The surface this nanobody covers is a largely helical face of a co-chaperone DjlA N-terminal domain-containing protein from Burkholderia. Two helices and the loop between them present a patch of hydrophobic side chains, with charged residues along its rim.

The target sequence, which may be one domain of the protein, is: MRSYPQNSPQAAARIVALMLVADGHVDRREEQVIEALDVYGQLGLDAAQFARIMKDLHEDRQTSHFHATSHLGATTVNMLTHEIDAPILRRKVLQLCFAVIAADGFLADGEIETIRLILNAWAPSST

The starting nanobody is: QVQLQESGGGLVQPGGSLRLSCAASGTTSDYILMGWYRQAPGKERELVASILSDFGTQYAESVEGRFTISRDNVKNTLYLQMNSLKPEDTAMYYCRDFVSDSWGQGTQVTVSS

A model of the two together, with the target as the first chain:
């Protein structure tokens, strides 16, 4: 996985994109949700910038030496969520992730578990 | 730590309604991700409904349109309104807080004529 600047639009968008590309493509229903919710605009990106992030994520996930697990495991989630520490951005990322997986109209344990991993990585650790 | 206590289960006729409650106590995060699971005899536990704060809800296809998940932020209580109940809804229902990975003890729902 390449690195993005802390709290950058690219880091946030990549987390949302992980919910979309578990099998390597985005279905029509998810695409319509992205447009209806203005996902890339809410993150401060345009459509071309978001498409570039999707492409880069697809390429990074295909690198066997770096991502042998290929699935969203705790190590991968911790690496990506480490790039986001601003509370407002975390809230927006979670909102968008949940809206995207809800667009299927189908509840999947795996997608909810991915959101759980994100929330655990962002849980208050000092408490 | 988060502690969860379910209530509201019972015996009901097909087509009837029940409202499950899950009272939560303890340390919570700024975000609420909670859900209801159910486990019928001889089957694996399945996620029935989930809620992320005020952002949205999700439902299993088998309960879509019949069940409604909601939360009272003041009482810190999660609800599952179950309408048009069917015999296949018979199961032990569990509340889960995903953030703390905490589970309640469950409440039995039995739908039988």
């Amino acid at each position: 996985m390449r690195s993005y600047p802390q709290n950058s639009p690219q880091a946030a968008a990549r987390i949302v994109a992980l919910m979309l590309v578990a099998d390597g493509h985005v279905d029509r229903r998810e695409e319509q949700v992205i447009e209806a919710l203005d996902v890339y605009g809410q993150l401060g990106l345009d459509a071309a910038q978001f498409a570039r992030i999707m492409k880069d994520l697809h390429e990074d996930r295909q690198t066997s030496h770096f991502h042998a697990t290929s699935h969203l495991g705790a190590t991968t989630v911790n690496m990506l969520t480490h790039e986001i520490d601003a509370p407002i951005l975390r809230r927006k990322v979670l909102q968008l992730c949940f809206a995207v997986i809800a667009a299927d109209g189908f509840l999947a344990d795996g997608e909810i578990e991915t959101i759980r991993l994100i929330l655990n990585a962002w849980a208050p650790s000092s408490t | 730590q988060v502690q969860l206590q379910e209530s509201g289960g019972g015996l009901v006729q097909p087509g009837g309604s029940l409202r499950l409650s899950c009272a939560a106590s303890g340390t919570t995060s700024d975000y609420i991700l909670m859900g209801w699971y159910r486990q019928a005899p001889g089957k694996e536990r399945e996620l029935v409904a989930s809620i992320l704060s005020d952002f949205g809800t999700q439902y299993a296809e088998s309960v879509e349109g019949r069940f409604t998940i909601s939360r009272d932020n003041v009482k810190n209580t999660l609800y599952l309104q179950m309408n048009s109940l069917k015999p296949e809804d018979t199961a032990m229902y569990y509340c889960r807080d995903f953030v703390s990975d905490s589970w309640g003890q469950g409440t039995q729902v039995t739908v039988s004529s």

Residues are numbered sequentially along each chain, without an antibody numbering scheme. All the structures and outcomes here are computed predictions, and none has been checked by experiment.

At the start, binder Tyr31 and Leu33 in CDR1 and Val99 in CDR3 gather around target Leu119. In CDR2, Leu52 and Phe55 rest on target Leu94, Gln58 reaches target Phe98, and Asp54 pairs with target Arg91. Framework Leu47 meets target Leu107, while binder Arg96 and Phe98 engage target Glu113 and Ile112, respectively. Each mutant is compared with the parent sequence, meaning the best design up to that point.

Gln58Ile, in CDR2, is computed to be unfavorable. The glutamine lies against target Phe98, Ile101, Ala102 and Leu107, whereas the mutant cannot be placed on the target with any confidence. Hydrophobic neighbors are apparently not enough to make isoleucine fit. Its branch close to the backbone may be awkward here, but there are no reliable new contacts to confirm that. The parent sequence keeps Gln58.

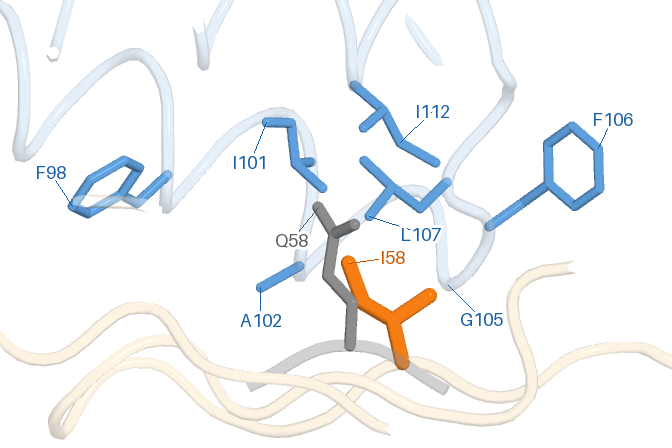
Gln58Ile, with the old side chain in gray, the new one in orange, and target residues including Phe98, Ala102 and Leu107 in blue. These views use one predicted model apiece and draw its polar contacts as dashes; the discussion ignores those that don't recur across predictions.

With Tyr31His/Gly56Leu/Arg96Ile/Ser100Asn, spread over all three CDRs, predicted binding is weaker. In the parent sequence, Tyr31 covers target Leu94 and Leu119, Arg96 forms a salt bridge with target Glu113, Gly56 grazes target Phe98, and Ser100 has no lasting partner. This mutant also lacks a dependable bound structure. A smaller ring, a missing charge or a less flexible CDR2 could each contribute, and none can be singled out. The set is dropped.

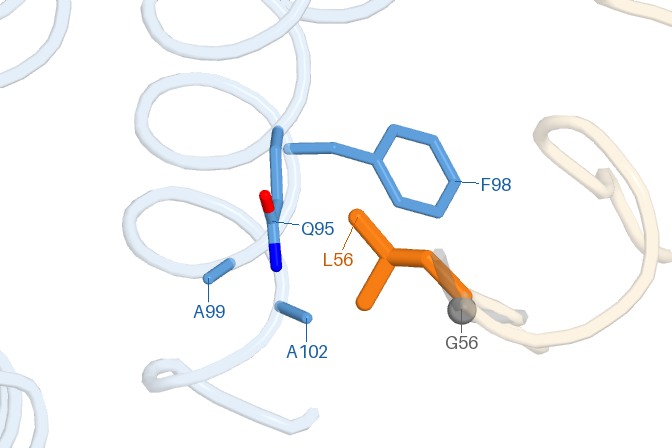
Gly56Leu, with the mutant superimposed on the pose of the parent sequence, beside target Gln95, Phe98, Ala99 and Ala102.

Phe55Leu, in CDR2, gives a large predicted gain. The phenylalanine sits against target Arg91, Leu94 and Gln95; the leucine keeps Arg91 and Leu94, and the nanobody shifts on the target. A smaller hydrophobic side chain can still cover a leucine and the aliphatic stem of an arginine, and it may let the rest of the binder settle more comfortably. This mutant becomes the parent sequence.

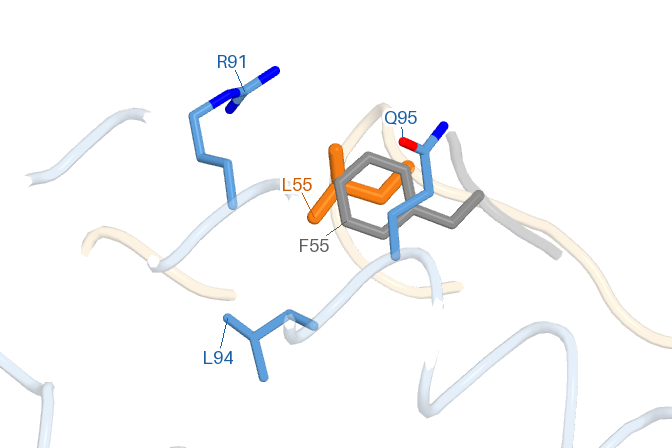
Phe55Leu beside target Arg91, Leu94 and Gln95.

Gln58Ser is computed to be favorable. In the shifted pose, the glutamine contacts target Phe98 and Ala102. Serine retains both and adds a hydrogen bond to the Ala102 backbone, so a short polar side chain seems to match the distance to the end of this helix. Elsewhere, binder Tyr31 picks up target Arg91 and binder Asp101 forms a salt bridge with target Arg116, although binder Arg96 also comes near that like-charged arginine. The hydrogen bond is a plausible local reason for the gain, and Ser58 is carried forward.

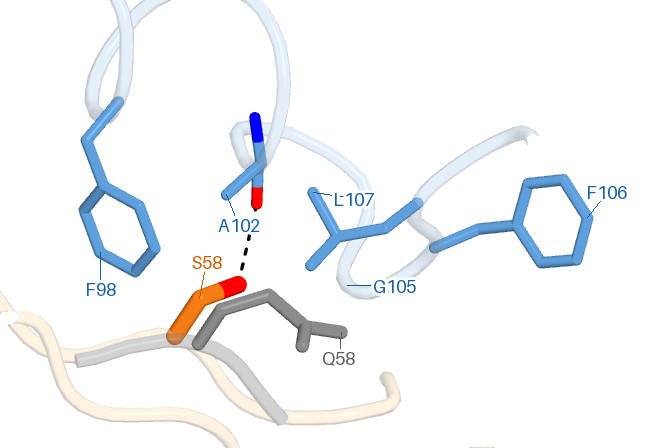
Gln58Ser with target Phe98, Ala102 and loop residues Gly105 to Leu107.

Thr28Val/Asp30Leu/Ile32Thr/Ile51Val, in CDR1 and CDR2, is superior by the score. The clearest change is at position 30, where aspartate only brushes target Ala123 and leucine packs against it. Val28 gives up the threonine's faint contact with target Ser125, position 32 has no steady partner before or after, and position 51 stays at the fringe of target Phe98. Extra nonpolar contact at the rim could explain the result, but Leu30 is not tested alone. All four mutations enter the parent sequence.

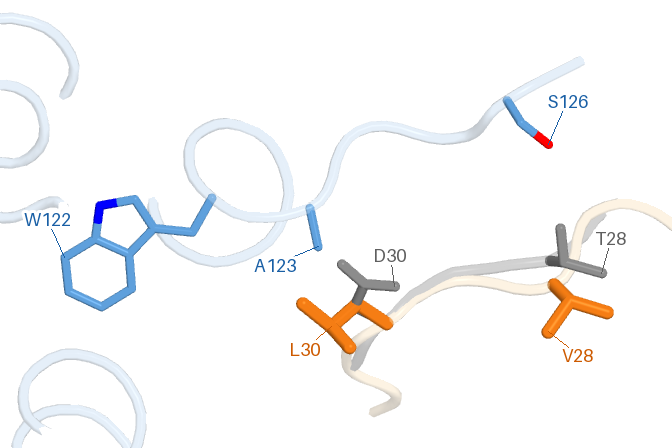
Asp30Leu and Thr28Val, shown with target Trp122, Ala123 and Ser126.

Ser58Thr brings a predicted loss. Threonine still touches target Phe98 and Ala102, but the hydrogen bond to the Ala102 backbone disappears, as does the distant salt bridge from binder Asp101 to target Arg116. The extra methyl group probably keeps the hydroxyl from pointing where serine's does. Both threonine and isoleucine branch at the beta carbon, which suggests that this shape fits the site poorly. Serine stays.

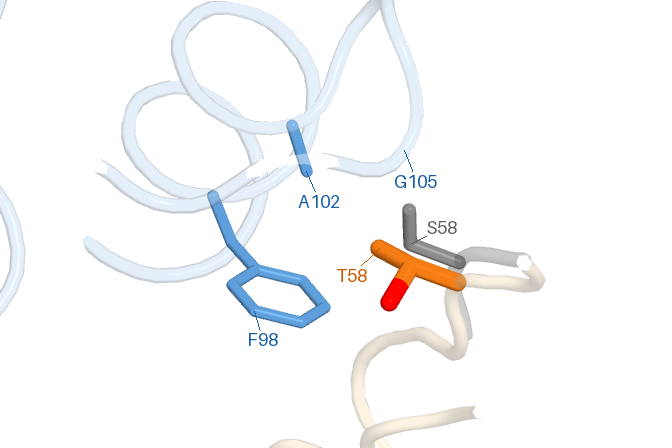
Ser58Thr next to target Phe98, Ala102 and Gly105.

For Leu30Asp/Tyr31Leu/Leu52Phe/Leu55Phe, predicted binding is far weaker. Asp30 lets go of target Ala123. Tyr31 spans target Leu94, Leu119, Trp122 and Ala123, whereas leucine there only skims the surface. Leu52 bridges target Leu94, Phe98 and Leu119, of which phenylalanine keeps only Phe98, and Phe55 adds that same ring to its existing partners. The pose moves, pulling binder Leu47 off target Phe106 and costing Ser58 its hydrogen bond and its contact with target Phe98. The hydrophobic center looks broadly disturbed, though the blame cannot be divided among the mutations. None is kept.

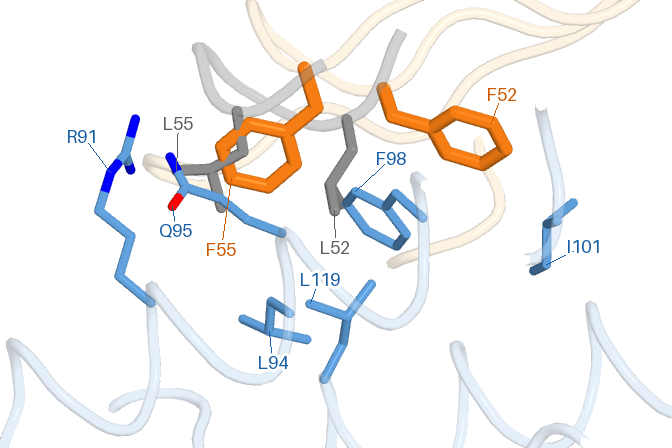
Leu55Phe and Leu52Phe among target residues including Arg91, Leu94, Phe98 and Leu119.

In CDR3, Val99Glu is inferior by the score. Valine lies on target Leu119; glutamate exchanges that packing for a hydrogen bond from its backbone to target Arg116, and binder Asp101 loses its salt bridge to the arginine. An acid near an arginine might look attractive, but the new carboxylate forms no salt bridge of its own. The likely cost is the lost nonpolar cover on Leu119, and Val99 remains.

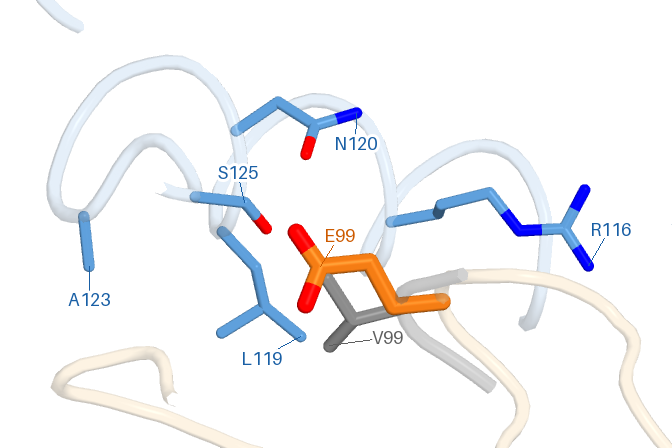
Val99Glu with target Arg116, Leu119, Asn120, Ala123 and Ser125.

Thr57Phe, in CDR2, leaves predicted binding about the same. Both side chains make only glancing contact with target Phe98. An aromatic ring helps when it has a surface to lie against, and this one apparently finds little. The parent sequence keeps threonine.

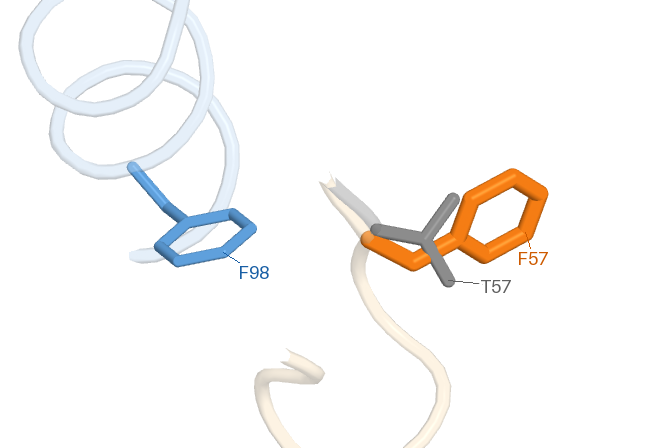
Thr57Phe and target Phe98.

Asp101Asn, in CDR3, is computed to be neutral. The aspartate's salt bridge with target Arg116 goes, and the uncharged amide makes no steady contact in its place. The ion pair therefore seems to be worth little, as is common where water competes for the charges. Its disappearance in other mutants is then a poor explanation for their losses. Asp101 stays.

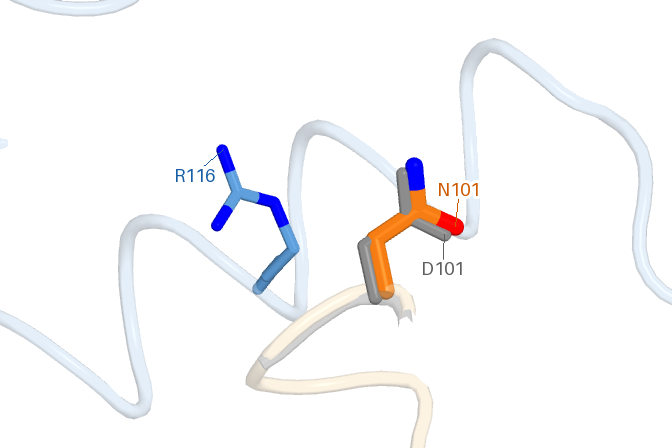
Asp101Asn and target Arg116.

Ser50Tyr, in CDR2, is computed to be unfavorable. Serine scarcely reaches target Phe98 and Leu107, while tyrosine packs against both. However, binder Leu33 loses target Phe98, and binder Ser58 loses its packing on target Phe98 and Ala102. The bulky ring appears to win its contacts by crowding out neighbors that already fit, and it is not retained.

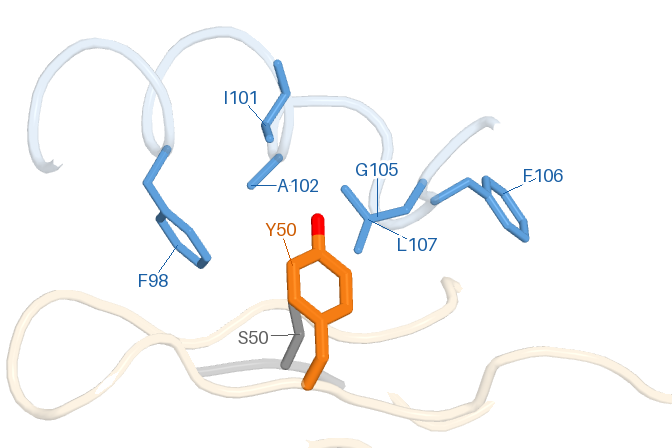
Ser50Tyr among target residues including Phe98, Ala102 and Leu107.

Leu55Phe, restoring the starting residue, produces a predicted loss. In this background, leucine and phenylalanine both contact target Arg91, Leu94 and Gln95, and only the salt bridge from binder Asp101 to target Arg116 is lost. The contacts do not really explain the difference. Still, leucine now outranks phenylalanine in two backgrounds, which points to a better steric fit, and it stays.

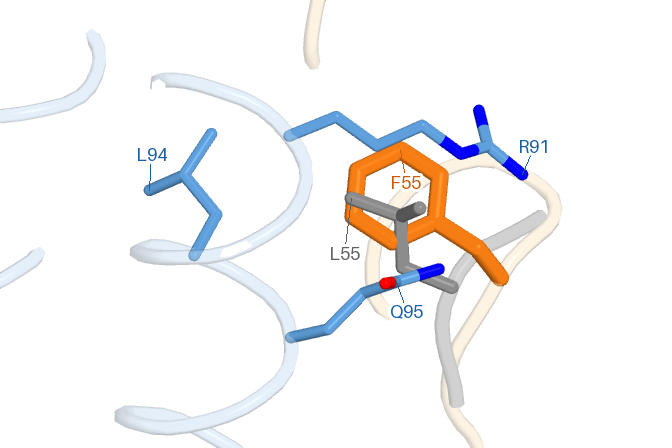
Leu55Phe against target Arg91, Leu94 and Gln95.

Asp101Glu is about level with the parent sequence by the score. The longer acid preserves the salt bridge with target Arg116 and also packs along that residue, but it approaches the negative charge of target Glu113. These effects may cancel, or the position may simply matter little. The mutation is not adopted.

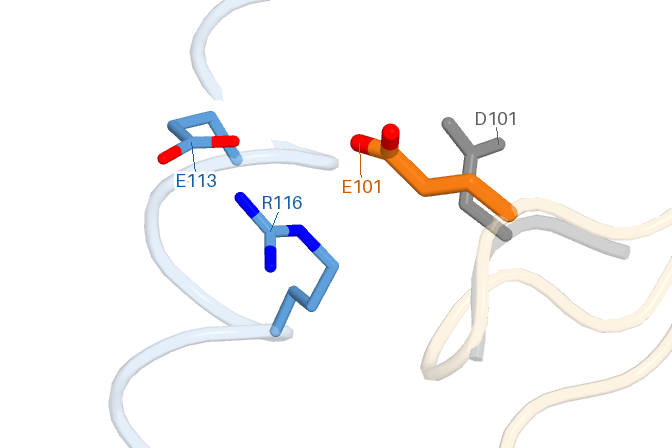
Asp101Glu with target Glu113 and Arg116.

With Leu55Val, predicted binding is weaker. Valine holds on to target Arg91 and Gln95 but no longer reaches Leu94, and the binder's Asp101 salt bridge drops out again. Shrinking this side chain evidently helps only up to a point: leucine seems long enough to meet target Leu94 without the bulk of a ring. The parent sequence retains Leu55.

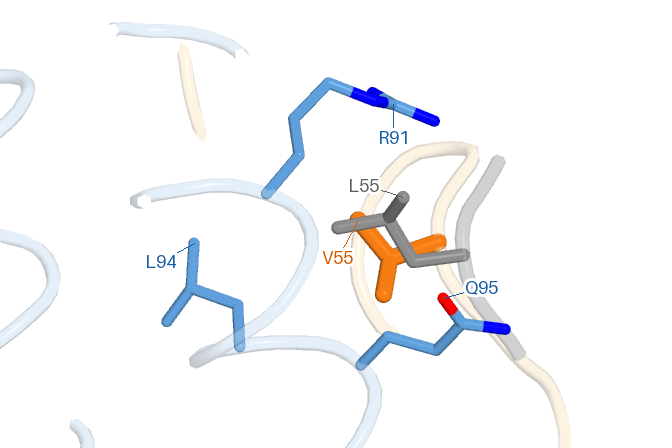
Leu55Val alongside target Arg91, Leu94 and Gln95.

Tyr59Phe, in CDR2, yields no appreciable predicted change. Tyrosine lightly touches target loop residues Asp104 and Gly105, and phenylalanine just grazes Gly105. The hydroxyl has no steady hydrogen bond to the target, which is presumably why it is dispensable. Tyr59 is left in place.

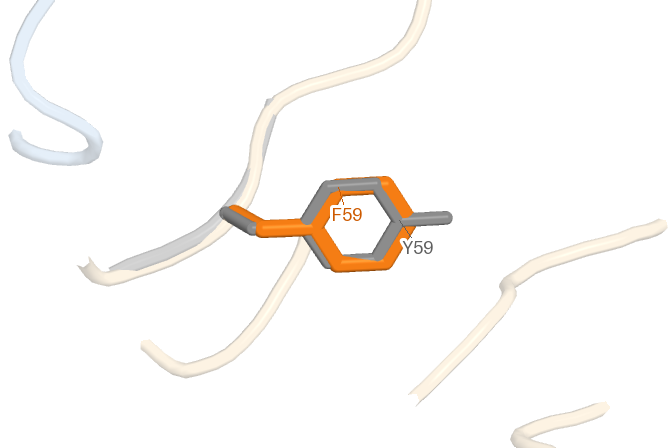
Tyr59Phe, with no target residue near enough to be drawn.

Leu30Ser/Asp54Asn/Arg96Val/Phe98Leu, involving all three CDRs, gives a large predicted loss. Position 30 trades target Ala123 for Pro124, Asn54 loses the salt bridge to target Arg91, and Val96 gives up a marginal contact with target Ile112. Binder Phe98 covers target Leu107 and Ile112, whereas leucine keeps only Ile112 and adds a backbone hydrogen bond to target Arg116. The lost ion pair and the reduced aromatic packing are both reasonable suspects, but neither is isolated. The set is discarded.

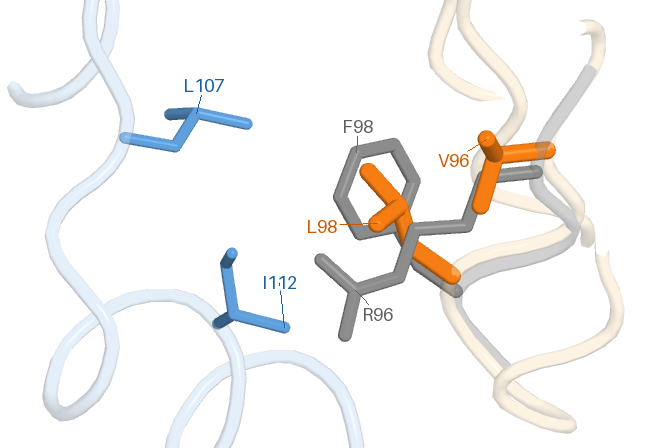
Binder mutations Phe98Leu and Arg96Val with target Leu107 and Ile112.

Asp101Leu is computed to make essentially no difference. Leucine replaces the salt bridge to target Arg116 with packing against the same residue. Since aspartate, asparagine, glutamate and leucine all fare alike, this position appears to have little preference for charge. The parent sequence is unchanged.

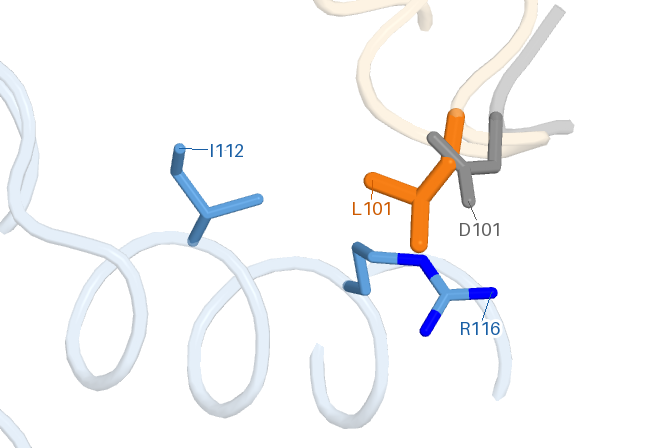
Asp101Leu near target Ile112 and Arg116.

The best design overall carries Thr28Val/Asp30Leu/Ile32Thr/Ile51Val/Phe55Leu/Gln58Ser. It is far superior to the starting nanobody by the score, and its interface is predicted with confidence.

Its sequence is: QVQLQESGGGLVQPGGSLRLSCAASGTVSLYTLMGWYRQAPGKERELVASVLSDLGTSYAESVEGRFTISRDNVKNTLYLQMNSLKPEDTAMYYCRDFVSDSWGQGTQVTVSS

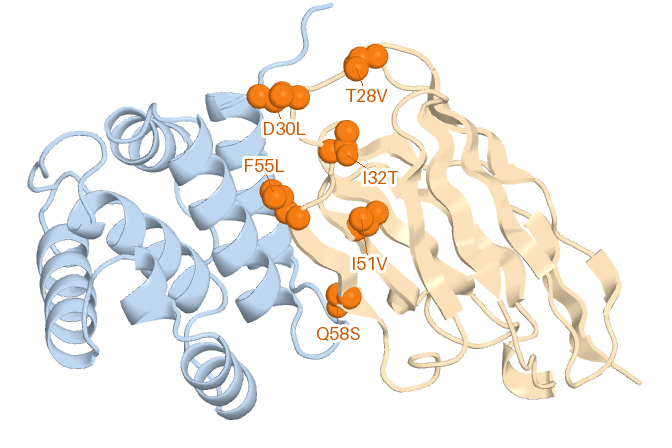
The whole final complex, with the target in pale blue, the binder in pale orange, and side chains that differ from the start as orange spheres.

Against this target, the predictions favor a closely fitted hydrophobic cover over Leu94, Phe98, Leu107, Ile112 and Leu119. Binder Tyr31, Leu33 and Leu52 bridge the two helices, Leu47 and Phe98 reach the connecting loop, and Val99 adds to the packing on target Leu119. Of these, only Val99 is mutated alone, so the case for the others rests on modelled contacts and, for some, combined mutations. The same caution applies to a nonpolar residue at binder position 30, facing target Ala123, and an acid at position 54, facing target Arg91.

The clearest predicted preferences lie in CDR2: leucine at position 55, in preference to phenylalanine or valine, and serine at position 58, where a small polar side chain can hydrogen bond to the backbone of target Ala102. Binder positions 57, 59 and 101 tolerate the substitutions tried but gain nothing from them. The predictions argue against beta branching at 58, a bulky ring at 50 and an acid at 99, and more generally against adding a contact at the expense of the hydrophobic packing around it.